Editing an antibody Fv against a bacterial transposase

The target is a bacterial transposase, or possibly one domain of it, and the binder is an antibody Fv with a heavy chain (HC) and a light chain (LC).

Target sequence: MSRLGRPSKYSDEFKRDAVELVFSTGRPINQVARELGLSHETLRNWVRAAKQQAEVGDGAEAEAADKDAELARLRKRVAELETEKEILRKAAAYFAQEMDR

Starting Fv: VH: QITLKESGPTLVKPTQTLTLTCTVSGFSLTSYMVHWIRQPPGKALEWLGVIARLGFTYYNAAFMSRLTITKDNSKNQVVLTMNNMDPVDTATYYCARNKFLDKEPAYWGQGTLVTVSS VL: DIQMTQSPSSLSASVGDRVTITCKASQDIEDDLAWYQQKPGKAPKLLIYDADTRATGVPDRFSGSGYGTDFTFTISSLQPEDIATYFCQQVYGSVHTFGQGTKLEIK

Structure prediction before any mutation:
Amino acid sequence: MSRLGRPSKYSDEFKRDAVELVFSTGRPINQVARELGLSHETLRNWVRAAKQQAEVGDGAEAEAADKDAELARLRKRVAELETEKEILRKAAAYFAQEMDR
Amino acid sequence: QITLKESGPTLVKPTQTLTLTCTVSGFSLTSYMVHWIRQPPGKALEWLGVIARLGFTYYNAAFMSRLTITKDNSKNQVVLTMNNMDPVDTATYYCARNKFLDKEPAYWGQGTLVTVSS
Amino acid sequence: DIQMTQSPSSLSASVGDRVTITCKASQDIEDDLAWYQQKPGKAPKLLIYDADTRATGVPDRFSGSGYGTDFTFTISSLQPEDIATYFCQQVYGSVHTFGQGTKLEIK
């Protein structure tokens, strides 16, 4: 829900990849937005939404530079991504079986 | 536990090249960026530069001509190289890791004082 | 590079006082502004990010506000342990500039 009164025209995967590009490259948000054909405000809002999602269930952020908290968040993210890939790989049945765990 | 530790020479002569190593633990250099910041004694913090997760580097324009930041992800090391040192470059040098999904240096090393004099 | 102008450069206040420090950016940086506390001989500590959000473990007496070019950092009731130098930093661009600092002393 990126705009008032209108469905987003961007997939969730595209939004995640755009946010990832900002942090993996260290480029300013306005530059990444320009490169992807997005408004600066649109990408900034996606970045903020990602930050809020990633912080769910973690109140100990000053000490959470703690490796265990980071690993838990990353494992959750990996599980979400594996579920999405499972749908795409239905012809490879044994991969689907291994990803359900 | 996240730690960063700066190491290298504490005394260099004018015109020499400074090389400082930031050794990190408790996180992966493939997941976070690392900044270098310095502070001359009694003076303000000066941001020097950053190396991002994918190895892109950005430098303060005032230092760009003499500054290189590199890393080795497998060794957990980030290296600052600064050429042509001058006594005005005497400062405490810090490395720092960004906040998760943000850019602010949130986890800092203890710093190392580098003195530039004959 | 974006310049950050911090005021005042030094400040004396009494325990219990409300302390206010400002930063002005040379261009619009939205809310990409952080505040740091640095005690003598120590590395800086992140207090506020995104202009108004306290980092975890930072006492409620510390707060920030602002958007665009004008930013304010406030200590609502000064405590003795708050003696430090305070810095703002913008992280809007790829180069992340600090303000010159504000040295806070107790009267």

The site spans helices and a short loop, Gly26 to Pro28. At the start, the second HC binding loop (CDR-H2) lies along target Ser24 and Thr25, the third (CDR-H3) reaches target Phe23, Ala50, Lys51 and Ala54, and acidic LC residues face target Arg44, Arg48 and Lys51.

Every structure and effect described here is computed, and none is measured. Numbering runs sequentially along each chain and follows no antibody scheme. Each mutant is made from, and compared with, the incumbent, meaning the best design so far.

Mutant 1. The edit is HC G26W, and the predicted hold on the target is neither tighter nor looser. The glycine has no lasting contact, whereas the tryptophan rests against target Glu70. The pose shifts, adding a salt bridge from HC Arg97 to target Asp66 and packing between HC Phe100 and target Ala62. Extra contacts need not make a better design, and the starting Fv remains the incumbent.

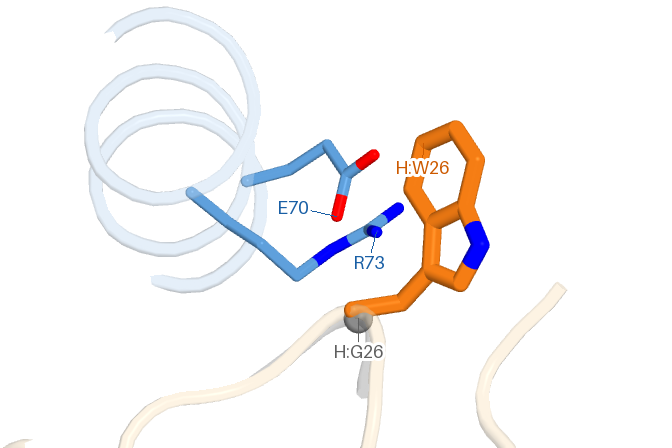
HC G26W near target Glu70 and Arg73, with the old binder laid onto the new pose; close-ups show the old side chain in gray, the new in orange and target residues in blue. Each close-up shows one of several predicted models, with close polar atoms joined by dashes; the text goes by what most predictions agree on, which may be fewer bonds.

Mutant 2. Relative to the incumbent, HC F100E is predicted to bind about the same. The phenylalanine leans on target Ala54, while the glutamate forms a salt bridge with target Lys76. One interaction may simply offset the other, and the edit is not kept.

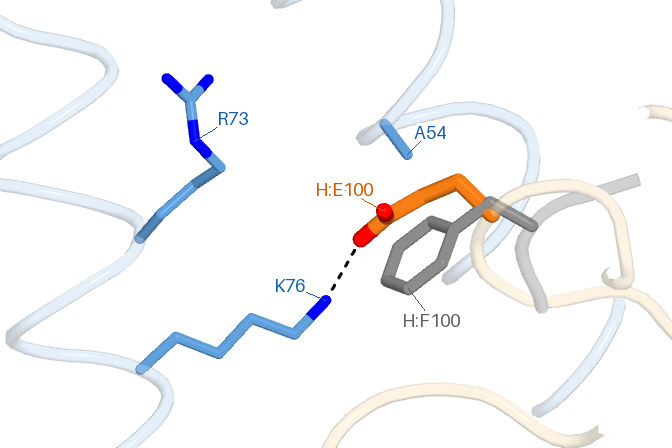
HC F100E with target Ala54, Arg73 and Lys76.

Mutant 3. With HC K103F, the modelled interaction is strengthened. The lysine donates a hydrogen bond to the backbone of target Arg27; in a shifted pose, the phenylalanine lies against target Val22, Phe23 and Gly26. An aromatic ring probably covers this nonpolar patch better than a flexible, charged side chain can. This mutant becomes the incumbent.

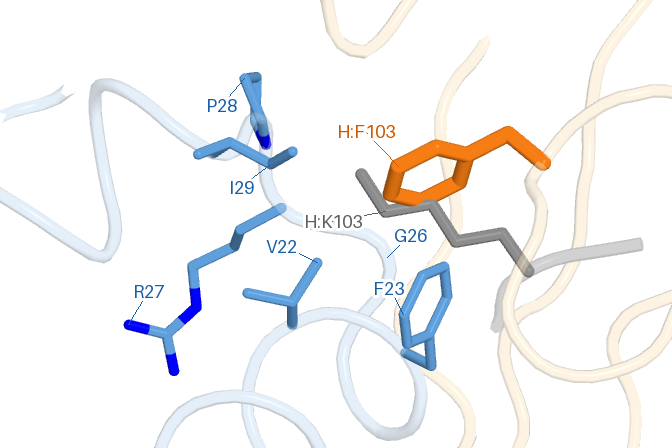
HC K103F with target Val22, Phe23 and Gly26 to Ile29.

Mutant 4. Introducing HC A52Y + HC R53W + HC F100E is expected to lower binding sharply. In the incumbent, HC Ala52 sits against target Thr25, HC Arg53 engages target Glu20 and Ser24, and HC Phe100 meets target Ala54. The mutant cannot be placed reliably, so its contacts are unknown. Two bulky rings may crowd CDR-H2, but no single edit can be blamed. All are dropped.

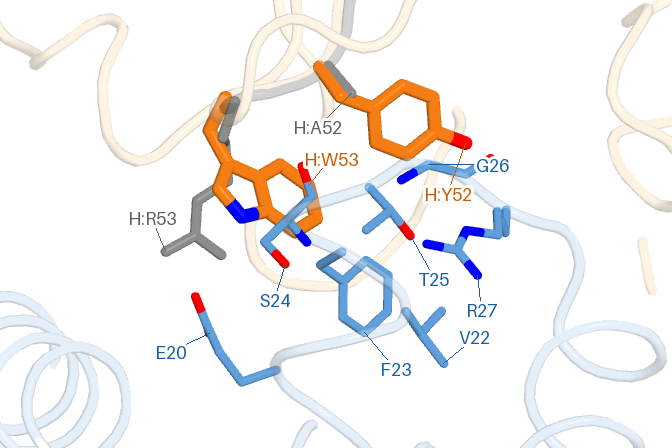
HC A52Y + HC R53W laid onto the earlier pose, near target Glu20, Ser24 and Thr25.

Mutant 5. The edit is HC D102H, and the predicted hold is tighter. The aspartate both packs against target Lys51 and forms a salt bridge with it; the histidine keeps only the packing, and the pose moves. These contacts do not explain the gain. The edit is carried forward.

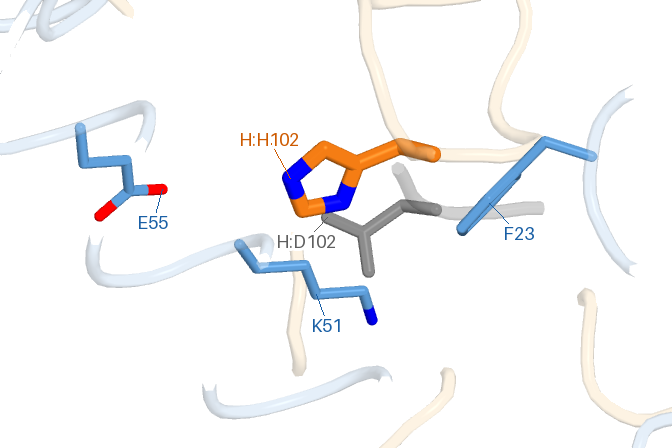
HC D102H with target Phe23, Lys51 and Glu55.

Mutant 6. Relative to the incumbent, HC F100K + HC L101Y + LC G93S is predicted to bind better. HC Tyr101 keeps the leucine's contacts with target Phe23, Ala50 and Lys51, extends to Val19 and Ala54, and hydrogen-bonds to Glu20. HC Lys100 gives up the contact with target Ala54, and LC position 93 still only grazes target Pro28. As the pose adjusts, HC Phe103 reaches target Ile29. The tyrosine's broad ring and polar tip offer a plausible explanation, though its effect is not isolated. All three edits are kept.

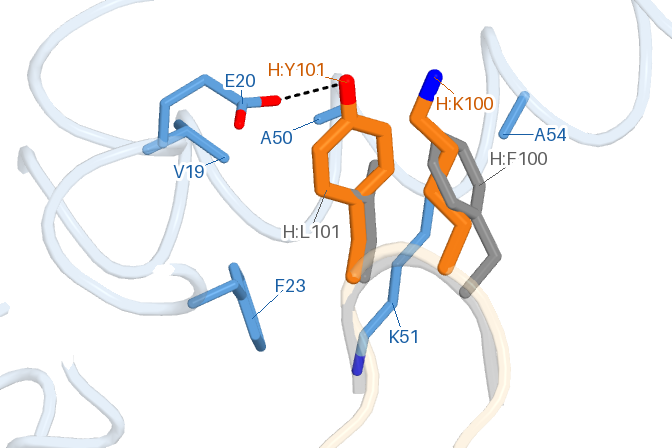
HC F100K + HC L101Y near target Val19, Glu20, Phe23 and Ala54, with the old binder laid onto the new pose.

Mutant 7. With LC D52S, the modelled interaction is preserved. Neither side chain makes lasting contact with the target, which may be why losing the charge matters little. The incumbent stands.

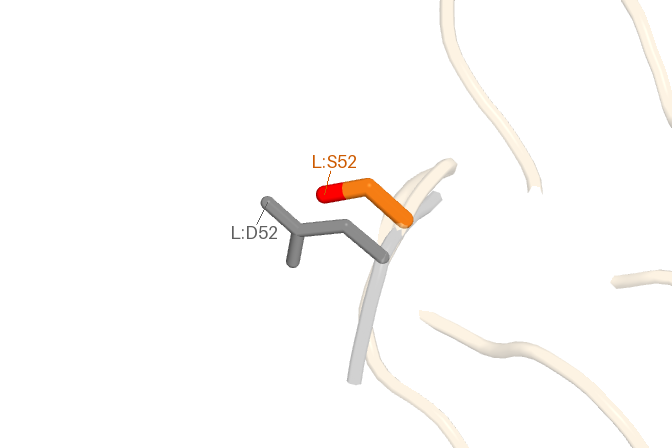
LC D52S, with no target residue close enough to draw.

Mutant 8. Introducing HC S31N is expected to leave binding essentially intact. The serine has no regular partner, and the asparagine merely brushes target Leu74, apparently too lightly to matter. The edit is set aside.

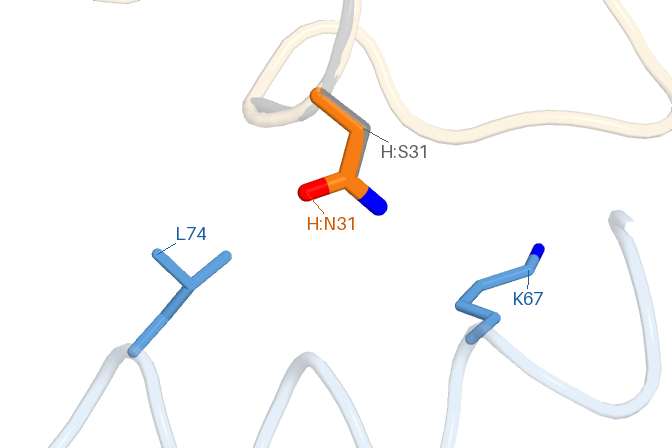
HC S31N near target Lys67 and Leu74, with the old binder laid onto the new pose.

Mutant 9. The edit is HC A106H, and the predicted hold is about unchanged. Although this position belongs to CDR-H3, neither residue engages the target consistently. The alanine stays.

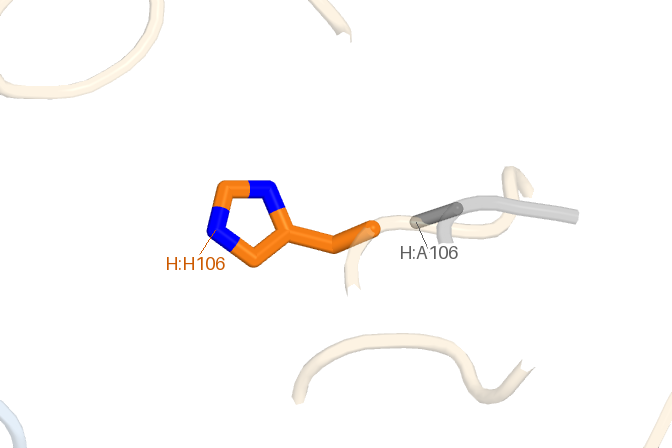
HC A106H, with no target residue within drawing range.

Mutant 10. Relative to the incumbent, HC R53G + HC Y101L + HC F103K is predicted to bind worse. HC Gly53 keeps the backbone hydrogen bond to target Ser24 but loses the packing there and the salt bridge to Glu20. HC Leu101 lets go of target Val19, Glu20 and Ala54, while HC Lys103 packs against target Phe23 alone and bonds to the Arg27 backbone. LC links to target Pro28, Asn30 and Arg48 also go, though a bond to Gly26 appears. Reduced aromatic coverage probably contributes, and the edits are discarded.

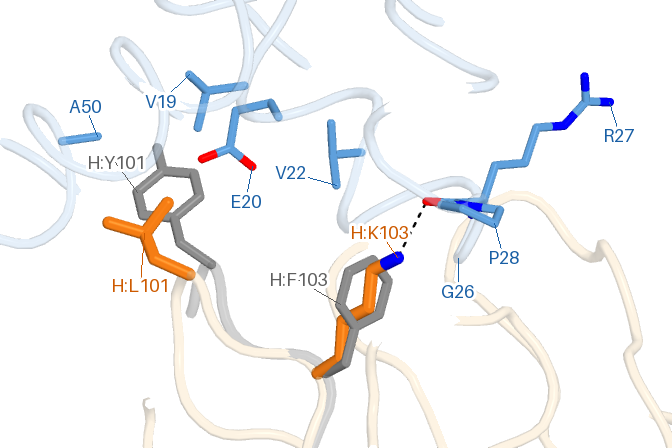
HC Y101L + HC F103K near target Val19, Glu20, Val22 and Arg27, with the old binder laid onto the new pose.

Mutant 11. With HC G55L + HC Y101E + LC E30D, the modelled interaction is greatly weakened. HC Glu101 covers less surface than the tyrosine and puts a negative charge beside target Glu20, so repulsion is a likely contributor. HC position 55 has no stable contact either way, and LC Asp30 retains the salt bridge to target Arg44. In the altered pose, HC Phe103 loses target Ile29 and LC Tyr92 loses target Asn30. The incumbent stands.

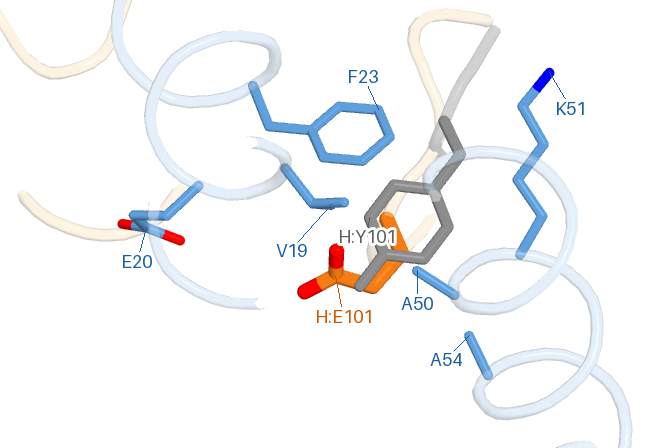
HC Y101E with target Val19, Glu20, Phe23 and Ala54.

Mutant 12. Introducing HC Y101L + HC H102S + HC F103K is expected to lower binding substantially. Removing both aromatics again uncovers target Val19, Val22, Ile29 and Ala54. HC Ser102 hydrogen-bonds to target Lys51, and HC Lys103 to the backbone of target Gly26 and Arg27, but these bonds seem a poor substitute for the lost packing. The pose shifts, and LC Asp32 loses its salt bridge with target Arg44. Nothing is kept.

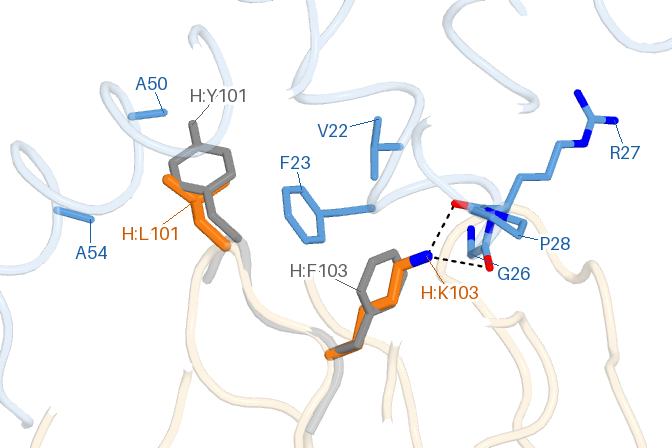
HC Y101L + HC F103K near target Val22, Phe23, Arg27 and Ala54, with the old binder laid onto the new pose.

Mutant 13. The edit is LC D50Y, and the predicted hold is looser. A salt bridge with target Lys51 gives way to packing against Arg48 and Lys51. Elsewhere, HC Tyr101 gains packing with target Glu20, and LC Glu30 loses packing with target Arg44. This single edit suggests that the basic patch prefers a complementary charge to a ring. The aspartate stays.

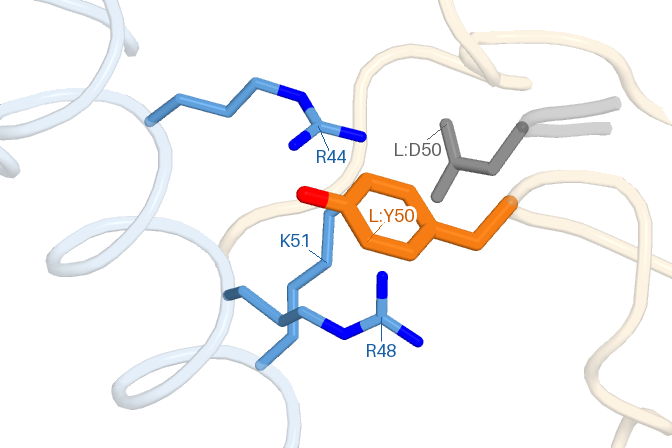
LC D50Y with target Arg44, Arg48 and Lys51.

Mutant 14. Relative to the incumbent, HC F56M is predicted to bind about equally well. Both side chains rest on target Thr25, so nonpolar bulk seems sufficient here, with or without a ring. The phenylalanine is retained.

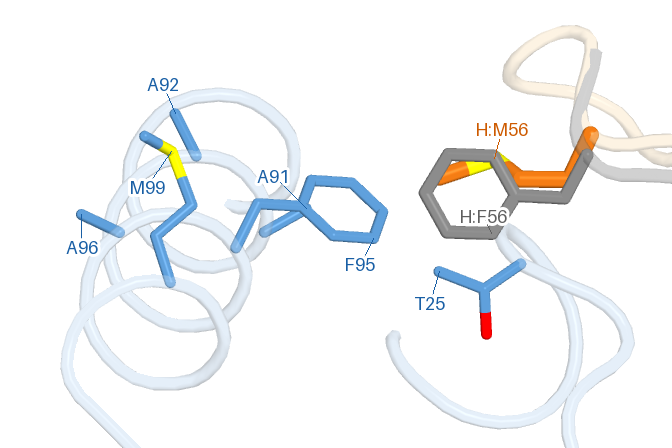
HC F56M with target Thr25, Ala92, Phe95 and Met99.

Mutant 15. With HC L54G, the modelled interaction is maintained. Glycine loses the leucine's packing against target Ser24 but keeps the backbone hydrogen bond, which needs no side chain. Next door, HC Arg53 exchanges its own backbone bond to target Ser24 for contact with Phe23. The leucine side chain appears dispensable, but the incumbent stands.

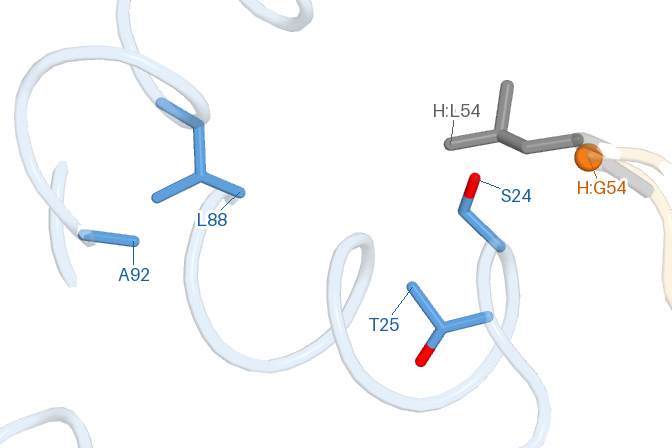
HC L54G with target Ser24, Thr25, Leu88 and Ala92.

Mutant 16. Introducing HC Y101Q + HC F103P + LC Y92I is expected to lower binding steeply. HC Gln101 no longer reaches target Val19, Glu20 or Lys51, and HC Pro103 retains only target Phe23. LC Ile92 cannot reproduce the tyrosine's hydrogen bond to target Asn30. The shifted pose gains some polar links but loses LC contacts with target Arg44 and Pro28. Removing three aromatic side chains probably costs more than those links repay, and the mutant is rejected.

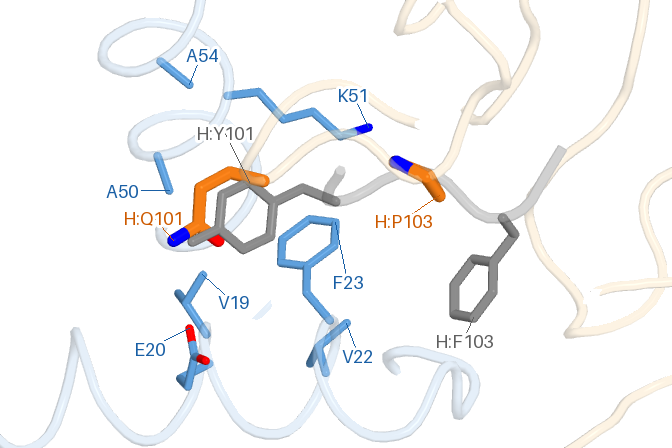
HC Y101Q + HC F103P with target Val19, Glu20, Val22 and Phe23.

Mutant 17. The edits are HC R53Q + HC N98P + LC D52S, and the predicted hold is tighter. HC Gln53 keeps the backbone bond and packing with target Ser24 while giving up the salt bridge to Glu20. The other two positions have no lasting contact before or after, so the contacts leave the gain unexplained. LC D52S alone is neutral in mutant 7, which points toward the HC edits; proline might stiffen CDR-H3, but that is conjecture. All three are carried forward.

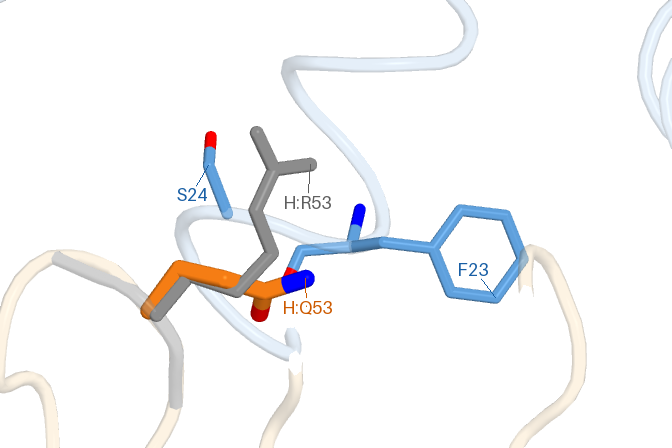
HC R53Q near target Phe23 and Ser24, with the old binder laid onto the new pose.

Mutant 18. Relative to the incumbent, HC F103Y is predicted to bind much the same. The ring still covers target Val22, Phe23 and Ile29, leaving Gly26 and adding hydrogen bonds to the backbone of Arg27 and Ile29. HC Tyr58 meanwhile loses packing against target Thr25. The shared ring seems to matter more than the hydroxyl, and the phenylalanine stays.

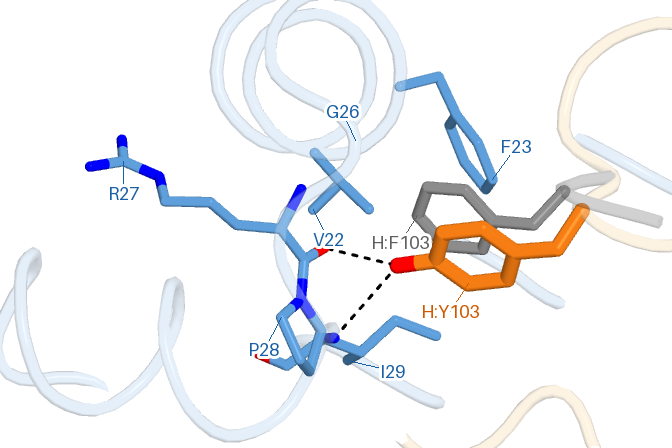
HC F103Y with target Val22, Phe23 and Gly26 to Ile29.

The best design overall is mutant 17, predicted to bind far better than the starting Fv, with a confidently modelled interface. It carries HC R53Q + N98P + F100K + L101Y + D102H + K103F and LC D52S + G93S.

Final Fv: VH: QITLKESGPTLVKPTQTLTLTCTVSGFSLTSYMVHWIRQPPGKALEWLGVIAQLGFTYYNAAFMSRLTITKDNSKNQVVLTMNNMDPVDTATYYCARPKKYHFEPAYWGQGTLVTVSS VL: DIQMTQSPSSLSASVGDRVTITCKASQDIEDDLAWYQQKPGKAPKLLIYDASTRATGVPDRFSGSGYGTDFTFTISSLQPEDIATYFCQQVYSSVHTFGQGTKLEIK

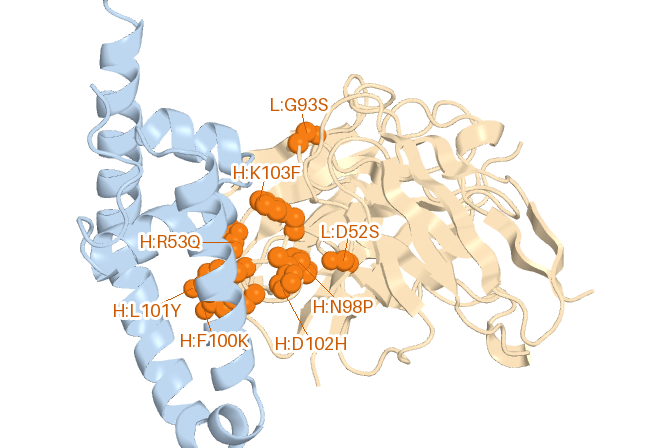
The whole final complex, with the target in pale blue, the binder in pale orange and side chains that differ from the start as orange spheres.

Against this target, the predictions favor aromatic CDR-H3 side chains over the nonpolar surface around target Phe23. HC position 103 has the clearest support and takes phenylalanine or tyrosine. Tyrosine at HC 101 spans target Val19 to Ala54 and bonds to Glu20, although its evidence comes only from combined edits. Between them, histidine is preferred to aspartate at HC 102.

Around that core, the favored designs keep CDR-H2 backbone bonds to target Ser24 and nonpolar contact with Thr25, with some freedom of side chain at HC 54 and 56. Acidic LC residues 30, 31, 32 and 50 meet target Arg44, Arg48 and Lys51, and LC Tyr92 bonds to target Asn30. The predictions argue against removing the HC 101 and 103 rings together or trading LC Asp50 for tyrosine. Less directly, they also disfavor an acid at HC 101 beside target Glu20 and paired bulky residues at HC 52 and 53.